Client: My target is an EthD family reductase from Halobacteria: MTKLAITLRRREGTSFEEFREYYREEHAPLAADLPGLERYAVSFPSDPESASYDALAELYFPDGETMAAAFDSDLGREVTTDAETFADMDAAERVVLEEDVVVD

The starting design is a nanobody: QVQLQESGGGLVQPGGSLRLSCAASGFTFSRYPMYWVRQAPEKGLEWVSTISRSGKFKYYKDSVKGRFTVSRDNAKNTLYLQMNSLKPEDAAQYYCARRIPGIPYRLELMYRGQGTQVTVSS

Folding the sequences together gives this model.
Amino acid sequence: MTKLAITLRRREGTSFEEFREYYREEHAPLAADLPGLERYAVSFPSDPESASYDALAELYFPDGETMAAAFDSDLGREVTTDAETFADMDAAERVVLEEDVVVD
Amino acid sequence: QVQLQESGGGLVQPGGSLRLSCAASGFTFSRYPMYWVRQAPEKGLEWVSTISRSGKFKYYKDSVKGRFTVSRDNAKNTLYLQMNSLKPEDAAQYYCARRIPGIPYRLELMYRGQGTQVTVSS
Repeated sequence: MTKLAITLRRREGTSFEEFREYYREEHAPLAADLPGLERYAVSFPSDPESASYDALAELYFPDGETMAAAFDSDLGREVTTDAETFADMDAAERVVLEEDVVVD
Repeated sequence: QVQLQESGGGLVQPGGSLRLSCAASGFTFSRYPMYWVRQAPEKGLEWVSTISRSGKFKYYKDSVKGRFTVSRDNAKNTLYLQMNSLKPEDAAQYYCARRIPGIPYRLELMYRGQGTQVTVSS
């Protein structure tokens, strides 16, 4: 199981609430259809004013090849492009992880 | 094939109003955020407004905020820009535009139509 984690910050001049609403209503539904995606969660800080980022996206794929194909698909390119509508992608940090589940 | 056709430009006096339209075809219109950009003779392309896929989220250049309203009709594949309280500095060729997936955000690297001319004269 390959996990992609992305930290995101909102676009300059927008509020946390606008960012969260766009993410929930526009972006996440688009990304949820990525081919091969097995699990997908978006988390928001409990205290946005003190947090170092505005959202954490966690996407799970069977393997790295499936993940790469998903983001290279037409929909994957649309998802990545849509993110720039509401998020500061220059500030985004991405990491590919192998997750060990300690408690289920 | 992505096709965008702008219309509704014209000559108005300062303080006047115009409504621009953009007919879209060759792609699933409702799946893309849409943009209005403009170009004056002495300047490069300038971002004016962005509207989300659903039309719920709208963004504006500061100098047009409160005067311009972007909207879309996904059933008709049409993007609109209502321009009120027009000023001489708003005179430009106006283009509707769509991002090319996977290409960095740069106004000159977007799909756009032929544009429609807005002229504001006192």

How does it sit on the target?

Consultant: Every structure and outcome here is a computed prediction, with nothing measured. Numbering runs sequentially along each chain, not by an antibody scheme.

The nanobody lies against an acidic, largely helical surface. In its CDR2, Ser52, Arg53 and Ser54 hydrogen-bond to target Glu26, and Arg53 also rests against target Leu30. Binder Lys56 forms a salt bridge with target Glu25, while binder Phe57 covers target Glu21, Tyr22 and Glu26. From CDR1, Arg31 and Tyr32 engage target Glu78. In CDR3, Arg99 reaches target Thr81 and Glu84, Pro101 lies against target Arg77 and Glu78, and the Gly102 backbone hydrogen-bonds to Thr81. This design is our first baseline.

Client: Is the K56F+Y59W variant worth pursuing for binding?

Consultant: No, it is predicted to bind far worse. In CDR2, phenylalanine removes the charge that pairs with target Glu25, and tryptophan enlarges a ring that only brushes the target around Arg11, Thr14 and Thr85. The variant has no reliable placement, so its new contacts are unknown and neither edit can be singled out.

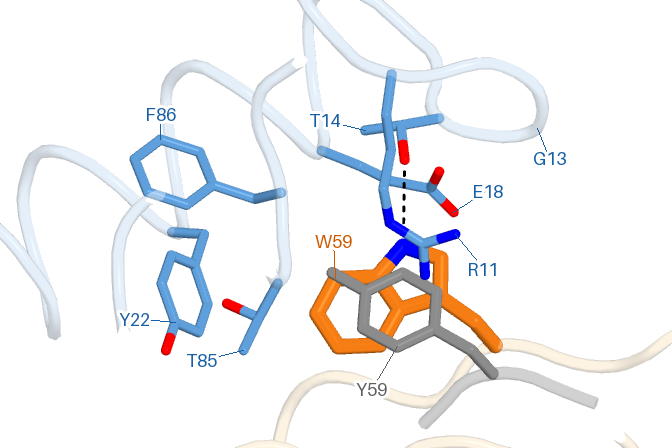
Y59W near target Arg11, Thr14, Tyr22 and Thr85, with the old side chain gray, the new one orange and target residues blue. Throughout, dashed lines are the polar contacts of just the one model drawn; only those that persist from model to model count as bonds in the text.

Client: How does R99H look for binding?

Consultant: Poor; predicted binding deteriorates sharply. Arg99 in CDR3 leans on target Thr81 and pairs with target Glu84. Histidine is shorter and mostly neutral, and its ring may fit badly here. With no dependable pose for the variant, we cannot conclude that the lost salt bridge is the cause.

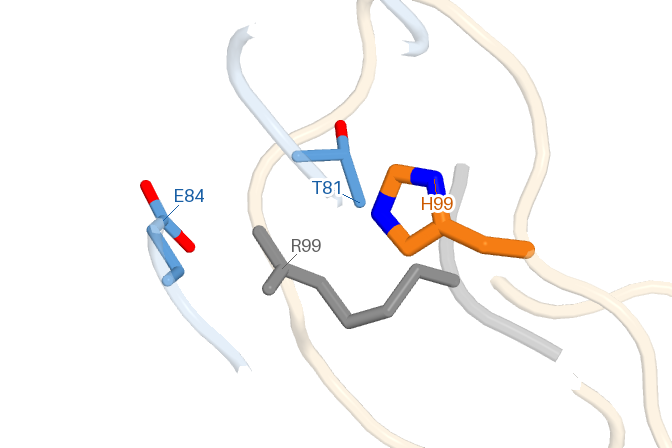
R99H beside target Thr81 and Glu84.

Client: What's the binding verdict on S54D+F57H?

Consultant: Unfavorable: much weaker predicted binding. Binder Ser54 hydrogen-bonds to target Glu26 through both backbone and side chain, and aspartate would put a negative charge beside that carboxylate. Histidine also offers a smaller, more polar ring where binder Phe57 covers target Tyr22. Both explanations are inferences, since the variant finds no convincing position.

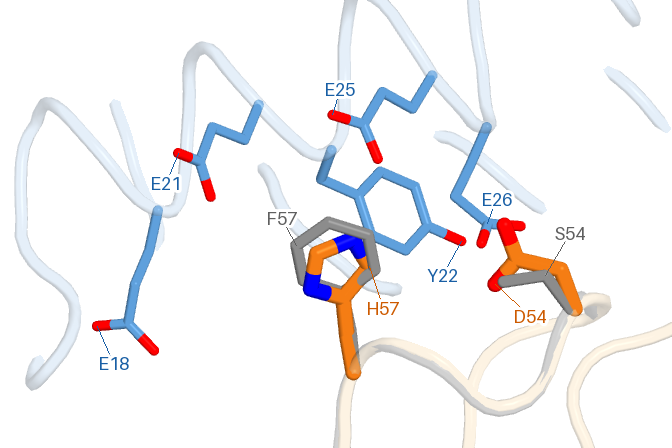
S54D+F57H laid onto the earlier design's pose, near target Glu21, Tyr22, Glu25 and Glu26.

Client: Should I expect P104K+R106N to leave binding to the target intact, or change it?

Consultant: Change it, for the better, according to the prediction. Neither of these CDR3 positions has a lasting target contact beforehand. Now Lys104 forms a salt bridge with target Asp90, and the backbone of binder Tyr105 gains a hydrogen bond to target Glu84. Asn106 remains unengaged, so the lysine looks the likelier contributor, though this trial doesn't separate them. Both edits enter the baseline.

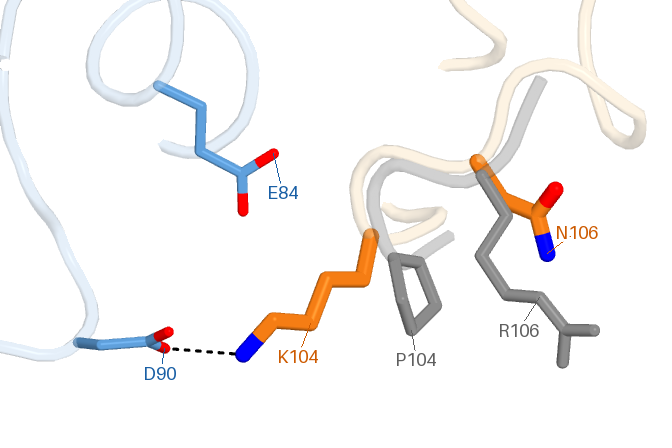
P104K+R106N with target Glu84 and Asp90.

Client: Is G102R worth pursuing?

Consultant: No, modelled binding is far worse. The Gly102 backbone in CDR3 hydrogen-bonds to target Thr81. Arginine instead reaches the target's Phe71 backbone and Asp72, but comes close to its positively charged Arg77. Binder Tyr105 also loses its bond to target Glu84. Repulsion and a disturbed loop plausibly outweigh the new salt bridge.

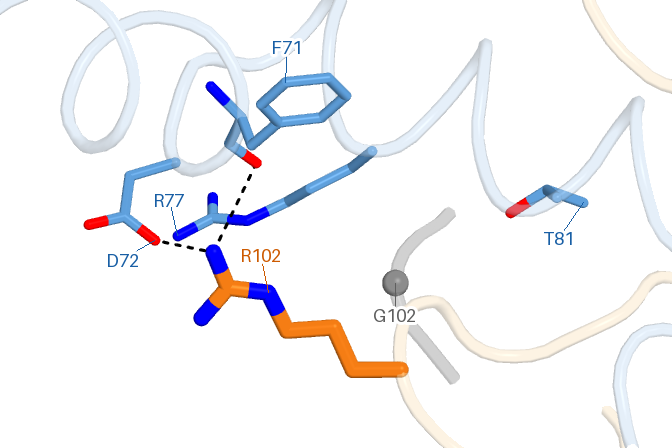
G102R among target Phe71, Asp72, Arg77 and Thr81.

Client: How does I103G+K104P+Y105F look?

Consultant: Poor; computed binding falls steeply. Binder position 103 only grazes target Thr81 either way. Restoring proline at 104 removes the salt bridge to target Asp90, and Phe105 merely skims target Glu84, where Tyr105 makes a backbone hydrogen bond. That bond doesn't use the tyrosine hydroxyl, so its loss suggests a change in the shape of CDR3.

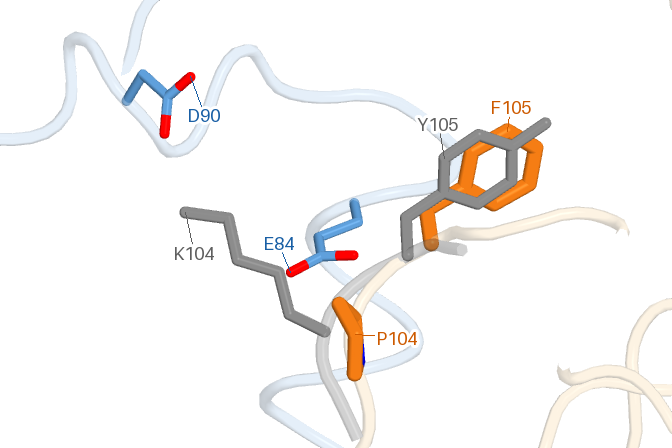
The K104P and Y105F edits near target Glu84 and Asp90.

Client: What's the verdict on R53L?

Consultant: Unfavorable: binding is predicted to weaken. In the baseline, Arg53 of CDR2 bonds to the backbone of target Glu26, pairs with its charge and touches target Leu30. Leucine keeps the Leu30 contact and meets target Asp82, but its side chain can make neither polar interaction. Hydrophobic contact alone seems a poor substitute among these acids.

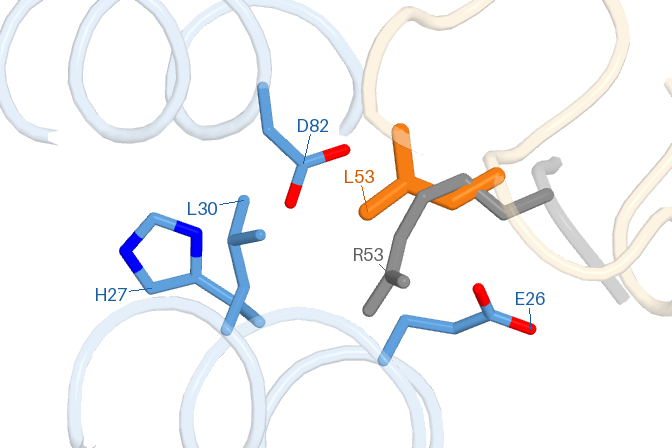
R53L with target Glu26, His27, Leu30 and Asp82.

Client: Should I expect S54N+P101K to leave binding intact, or change it?

Consultant: Expect a change, much for the worse. Asparagine lengthens the CDR2 side chain that bonds to target Glu26. In CDR3, lysine replaces a compact ring lying on target Arg77 and Glu78 with a flexible, charged chain. The variant cannot be placed with confidence, so the contacts don't reveal which edit does the harm.

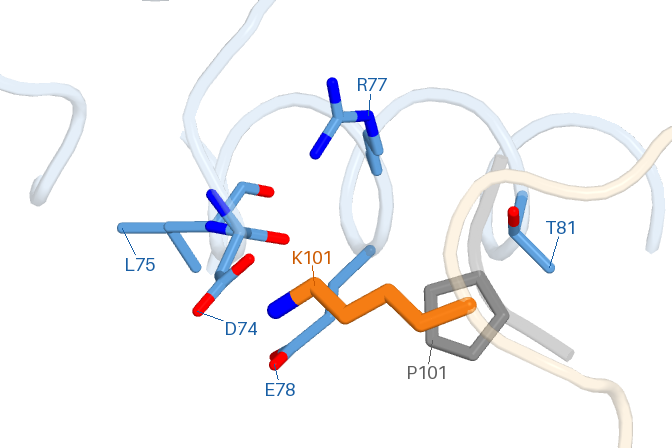
P101K laid onto the earlier design's pose, near target Asp74, Arg77, Glu78 and Thr81.

Client: Is the P101L variant worth pursuing for binding?

Consultant: Yes, it is predicted to bind better. Leu101 in CDR3 keeps proline's contacts with target Arg77 and Glu78 and extends to target Thr81. The backbone bond from binder Gly102 to Thr81 disappears, but broader nonpolar contact along the helix apparently more than compensates. Even charged residues offer carbon surfaces for a leucine to lie against. P101L joins the baseline.

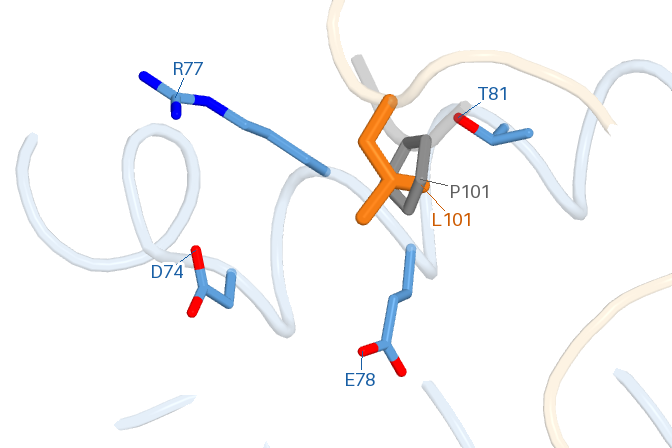
P101L beside target Asp74, Arg77, Glu78 and Thr81.

Client: How does R31N+L101Y+K104R look for binding?

Consultant: Poor; binding deteriorates greatly in the prediction. Asn31 in CDR1 gives up the charge that pairs with target Glu78, and binder Tyr101 puts a large ring where leucine fits the helix. Binder Arg104 keeps the charge suited to target Asp90, though with a different shape. No trustworthy pose emerges to tell these effects apart.

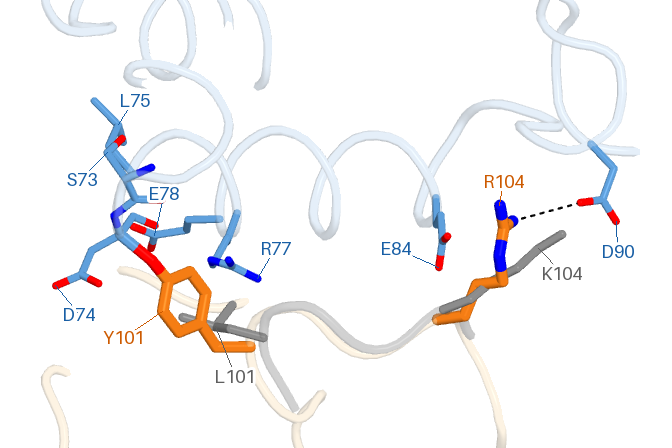
The L101Y and K104R edits with target Arg77, Glu78, Glu84 and Asp90.

Client: What's the binding verdict on S54K?

Consultant: Unfavorable: far weaker modelled binding. Despite their opposite charges, binder Lys54 only rests against target Glu26, without serine's hydrogen bonds. Nearby in CDR2, Ser52 loses its own bond to Glu26, and Arg53 leaves target Leu30. Hydrogen-bond geometry appears to matter more here than charge.

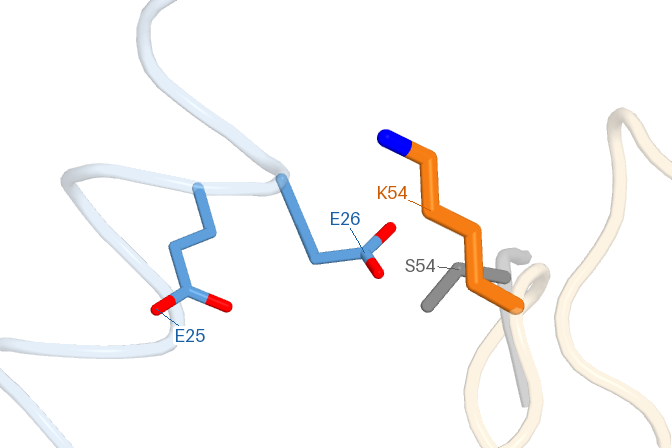
S54K next to target Glu25 and Glu26.

Client: Should I expect Y59R+Y105H to change binding?

Consultant: Yes, the predicted change is much for the worse. In this baseline, Tyr59 of CDR2 lies against target Thr14, and the Tyr105 backbone in CDR3 bonds to target Glu84. Losing the tyrosine rings may remove useful packing surface, but the variant's position is too uncertain to show what replaces those contacts.

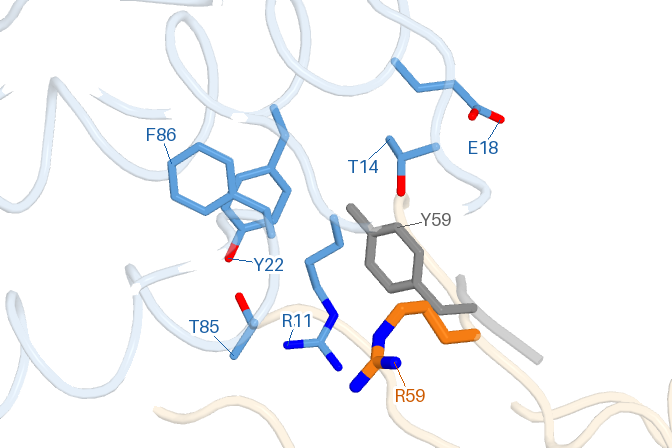
Y59R near target Arg11, Thr14, Glu18 and Thr85.

Client: Is Y35N+R99P+L109N worth pursuing?

Consultant: Yes, computed binding improves. Pro99 in CDR3 stays against target Thr81 while giving up arginine's salt bridge to target Glu84, so that bridge is dispensable in this setting. Tyr35 in CDR1 only brushes target Thr85, and its replacement makes no lasting contact; nor does binder position 109, before or after.

Elsewhere in the binder, Tyr59 settles onto target Thr85, Tyr105 gains contact with Thr81 while losing its backbone bond to Glu84, and the Arg53 backbone bonds to target Glu26. The nanobody may be seating itself better, though no single edit can take the credit. All three enter the baseline.

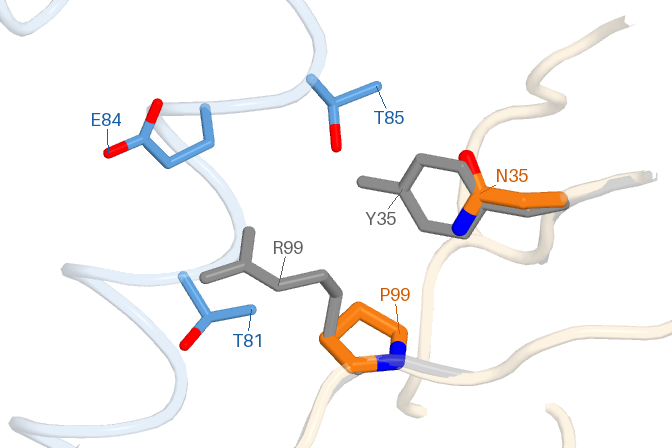
The Y35N and R99P edits near target Thr81, Glu84 and Thr85.

Client: How does P33N+S54T look?

Consultant: Poor; predicted binding declines. Pro33 in CDR1 rests on target Thr85, whereas asparagine hydrogen-bonds to target Tyr22, Asp82 and Thr85. In CDR2, Thr54 keeps a side-chain bond to target Glu26, but the backbone bonds from positions 53 and 54 vanish. The new polar contacts may not repay that disruption, especially as polar groups must shed water to form them.

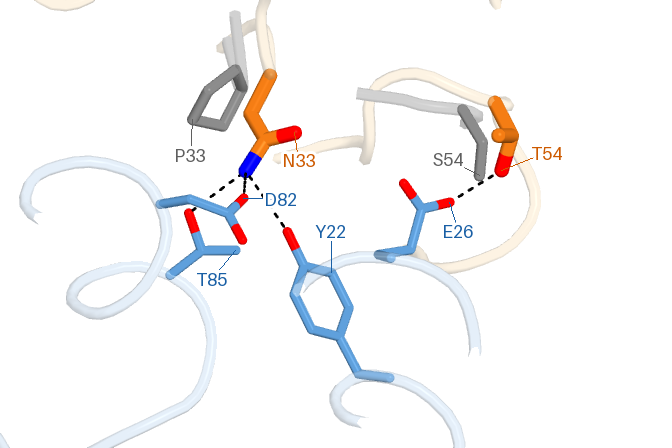
P33N+S54T with target Tyr22, Glu26, Asp82 and Thr85.

Client: What's the verdict on S54H?

Consultant: Unfavorable: binding is expected to be much weaker. Histidine hardly meets target Glu26, which serine holds through backbone and hydroxyl. Binder Ser52 and the Arg53 backbone lose their bonds to it as well, suggesting that the ring keeps this part of CDR2 from closing around the carboxylate.

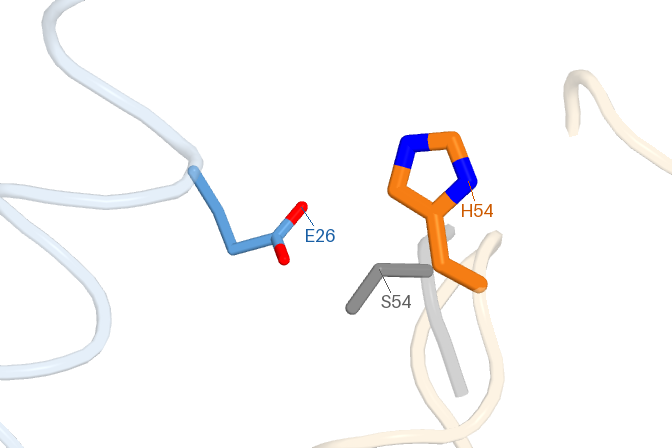
S54H beside target Glu26.

Client: Should I expect R53K+S54R to leave binding intact, or change it?

Consultant: Change it, with a large predicted loss. Both new CDR2 side chains form salt bridges with target Glu26, Lys53 retains the pairing with target Asp82, and Arg54 reaches the backbone of target Glu25. Yet the hydrogen bonds to Glu26 from binder Ser52 and the loop backbone are gone, as is position 53's contact with target Leu30. Extra charge pairs seem unable to replace that close fit.

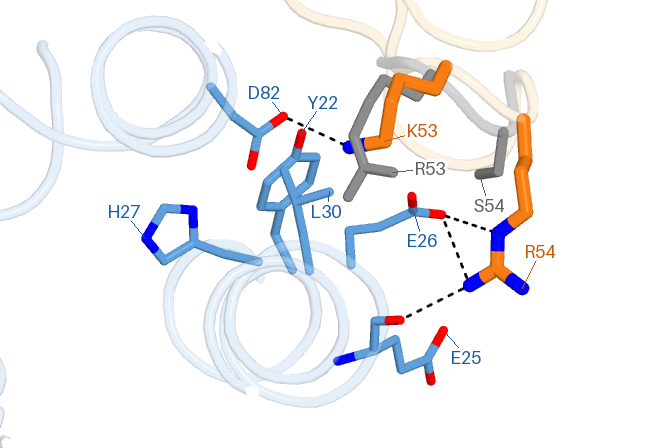
R53K+S54R among target Glu25, Glu26, Leu30 and Asp82.

Client: Is the S54T+K56R+L101G variant worth pursuing?

Consultant: No, it is modelled as binding far worse. In CDR2, Thr54 keeps serine's hydrogen bonds to target Glu26 this time, and Arg56 keeps lysine's salt bridges to target Glu21 and Glu25. Gly101 in CDR3, however, loses nearly all of leucine's contact with target Arg77, Glu78 and Thr81. Binder Tyr59 and Tyr105 also slip off target Thr85 and Thr81, respectively. Lost packing is the likeliest explanation, though the trial doesn't isolate it.

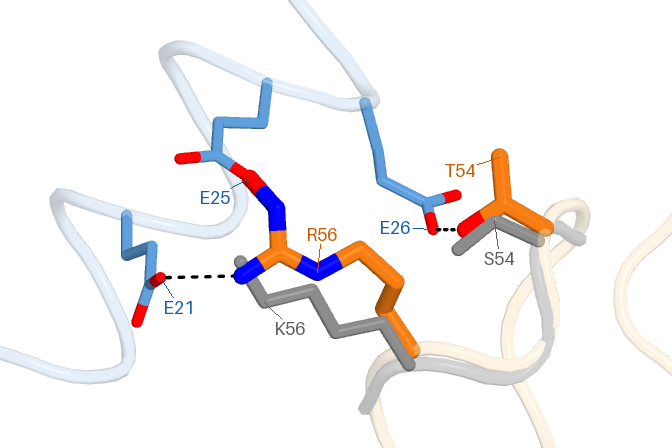
The S54T and K56R edits near target Glu21, Glu25 and Glu26.

Client: How does S54I look for binding?

Consultant: Poor; predicted binding drops sharply. Isoleucine lies against target Tyr22 and Glu26 but makes none of serine's hydrogen bonds. The bonds to Glu26 from binder Ser52 and the Arg53 backbone go too. A bulky nonpolar group probably leaves that carboxylate covered and short of partners.

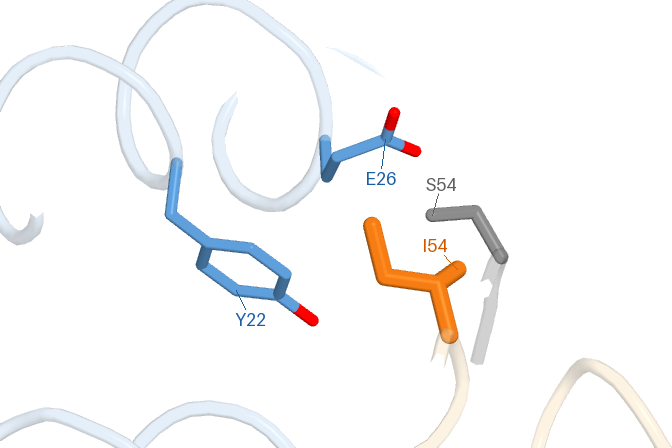
S54I beside target Tyr22 and Glu26.

Client: Which design comes out best overall?

Consultant: The baseline carrying Y35N+R99P+P101L+P104K+R106N+L109N. Its predicted binding is far better than the starting design's, and its interface is modelled with confidence.

Its sequence is: QVQLQESGGGLVQPGGSLRLSCAASGFTFSRYPMNWVRQAPEKGLEWVSTISRSGKFKYYKDSVKGRFTVSRDNAKNTLYLQMNSLKPEDAAQYYCARPILGIKYNLENMYRGQGTQVTVSS

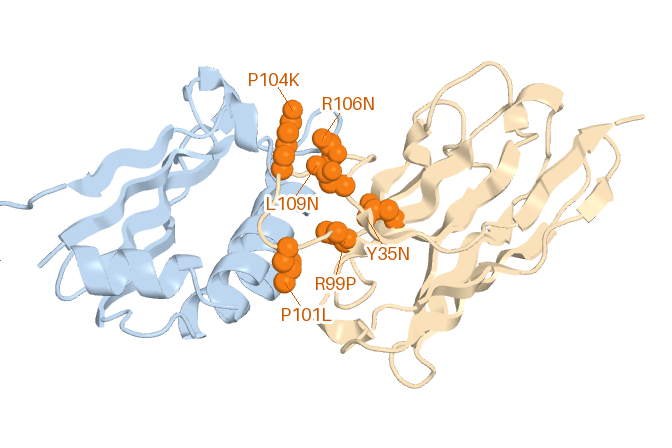
The whole final complex, with the target pale blue, the binder pale orange and side chains that differ from the start as orange spheres.

Client: So what does this target want from a binder?

Consultant: The predictions favor a CDR2 that fits closely around target Glu26, using the small hydroxyl side chains of Ser52 and Ser54 together with the loop backbone. Positive residues suit the surrounding acids: binder Arg53 pairs with target Asp82 while touching Leu30, binder Lys56 with target Glu21 and Glu25, and binder Arg31 with target Glu78.

They also favor broad packing. Binder Phe57 covers target Tyr22, binder Tyr59 spans target Arg11, Thr14 and Thr85, and the binder's Pro33 and framework Trp47 add contact with Thr85 and Arg11, respectively. In CDR3, compact Pro99, aliphatic Leu101 and aromatic Tyr105 gather around target Thr81, with leucine the only gain traced to a single edit. Binder Lys104 arrives in a favorable pair of edits, but its bridge to target Asp90 is not among the final contacts.

The predictions disfavor replacing binder Ser54, especially with a bulky residue, as well as leucine at 53, histidine at 99 and arginine at 102. Combinations that replace the aromatics at 57, 59 or 105, or put glycine, lysine or tyrosine at 101, also fare badly, though the blame there is less certain. Even on this acidic surface, a new salt bridge is not expected to help if it costs the hydrogen bonds around target Glu26.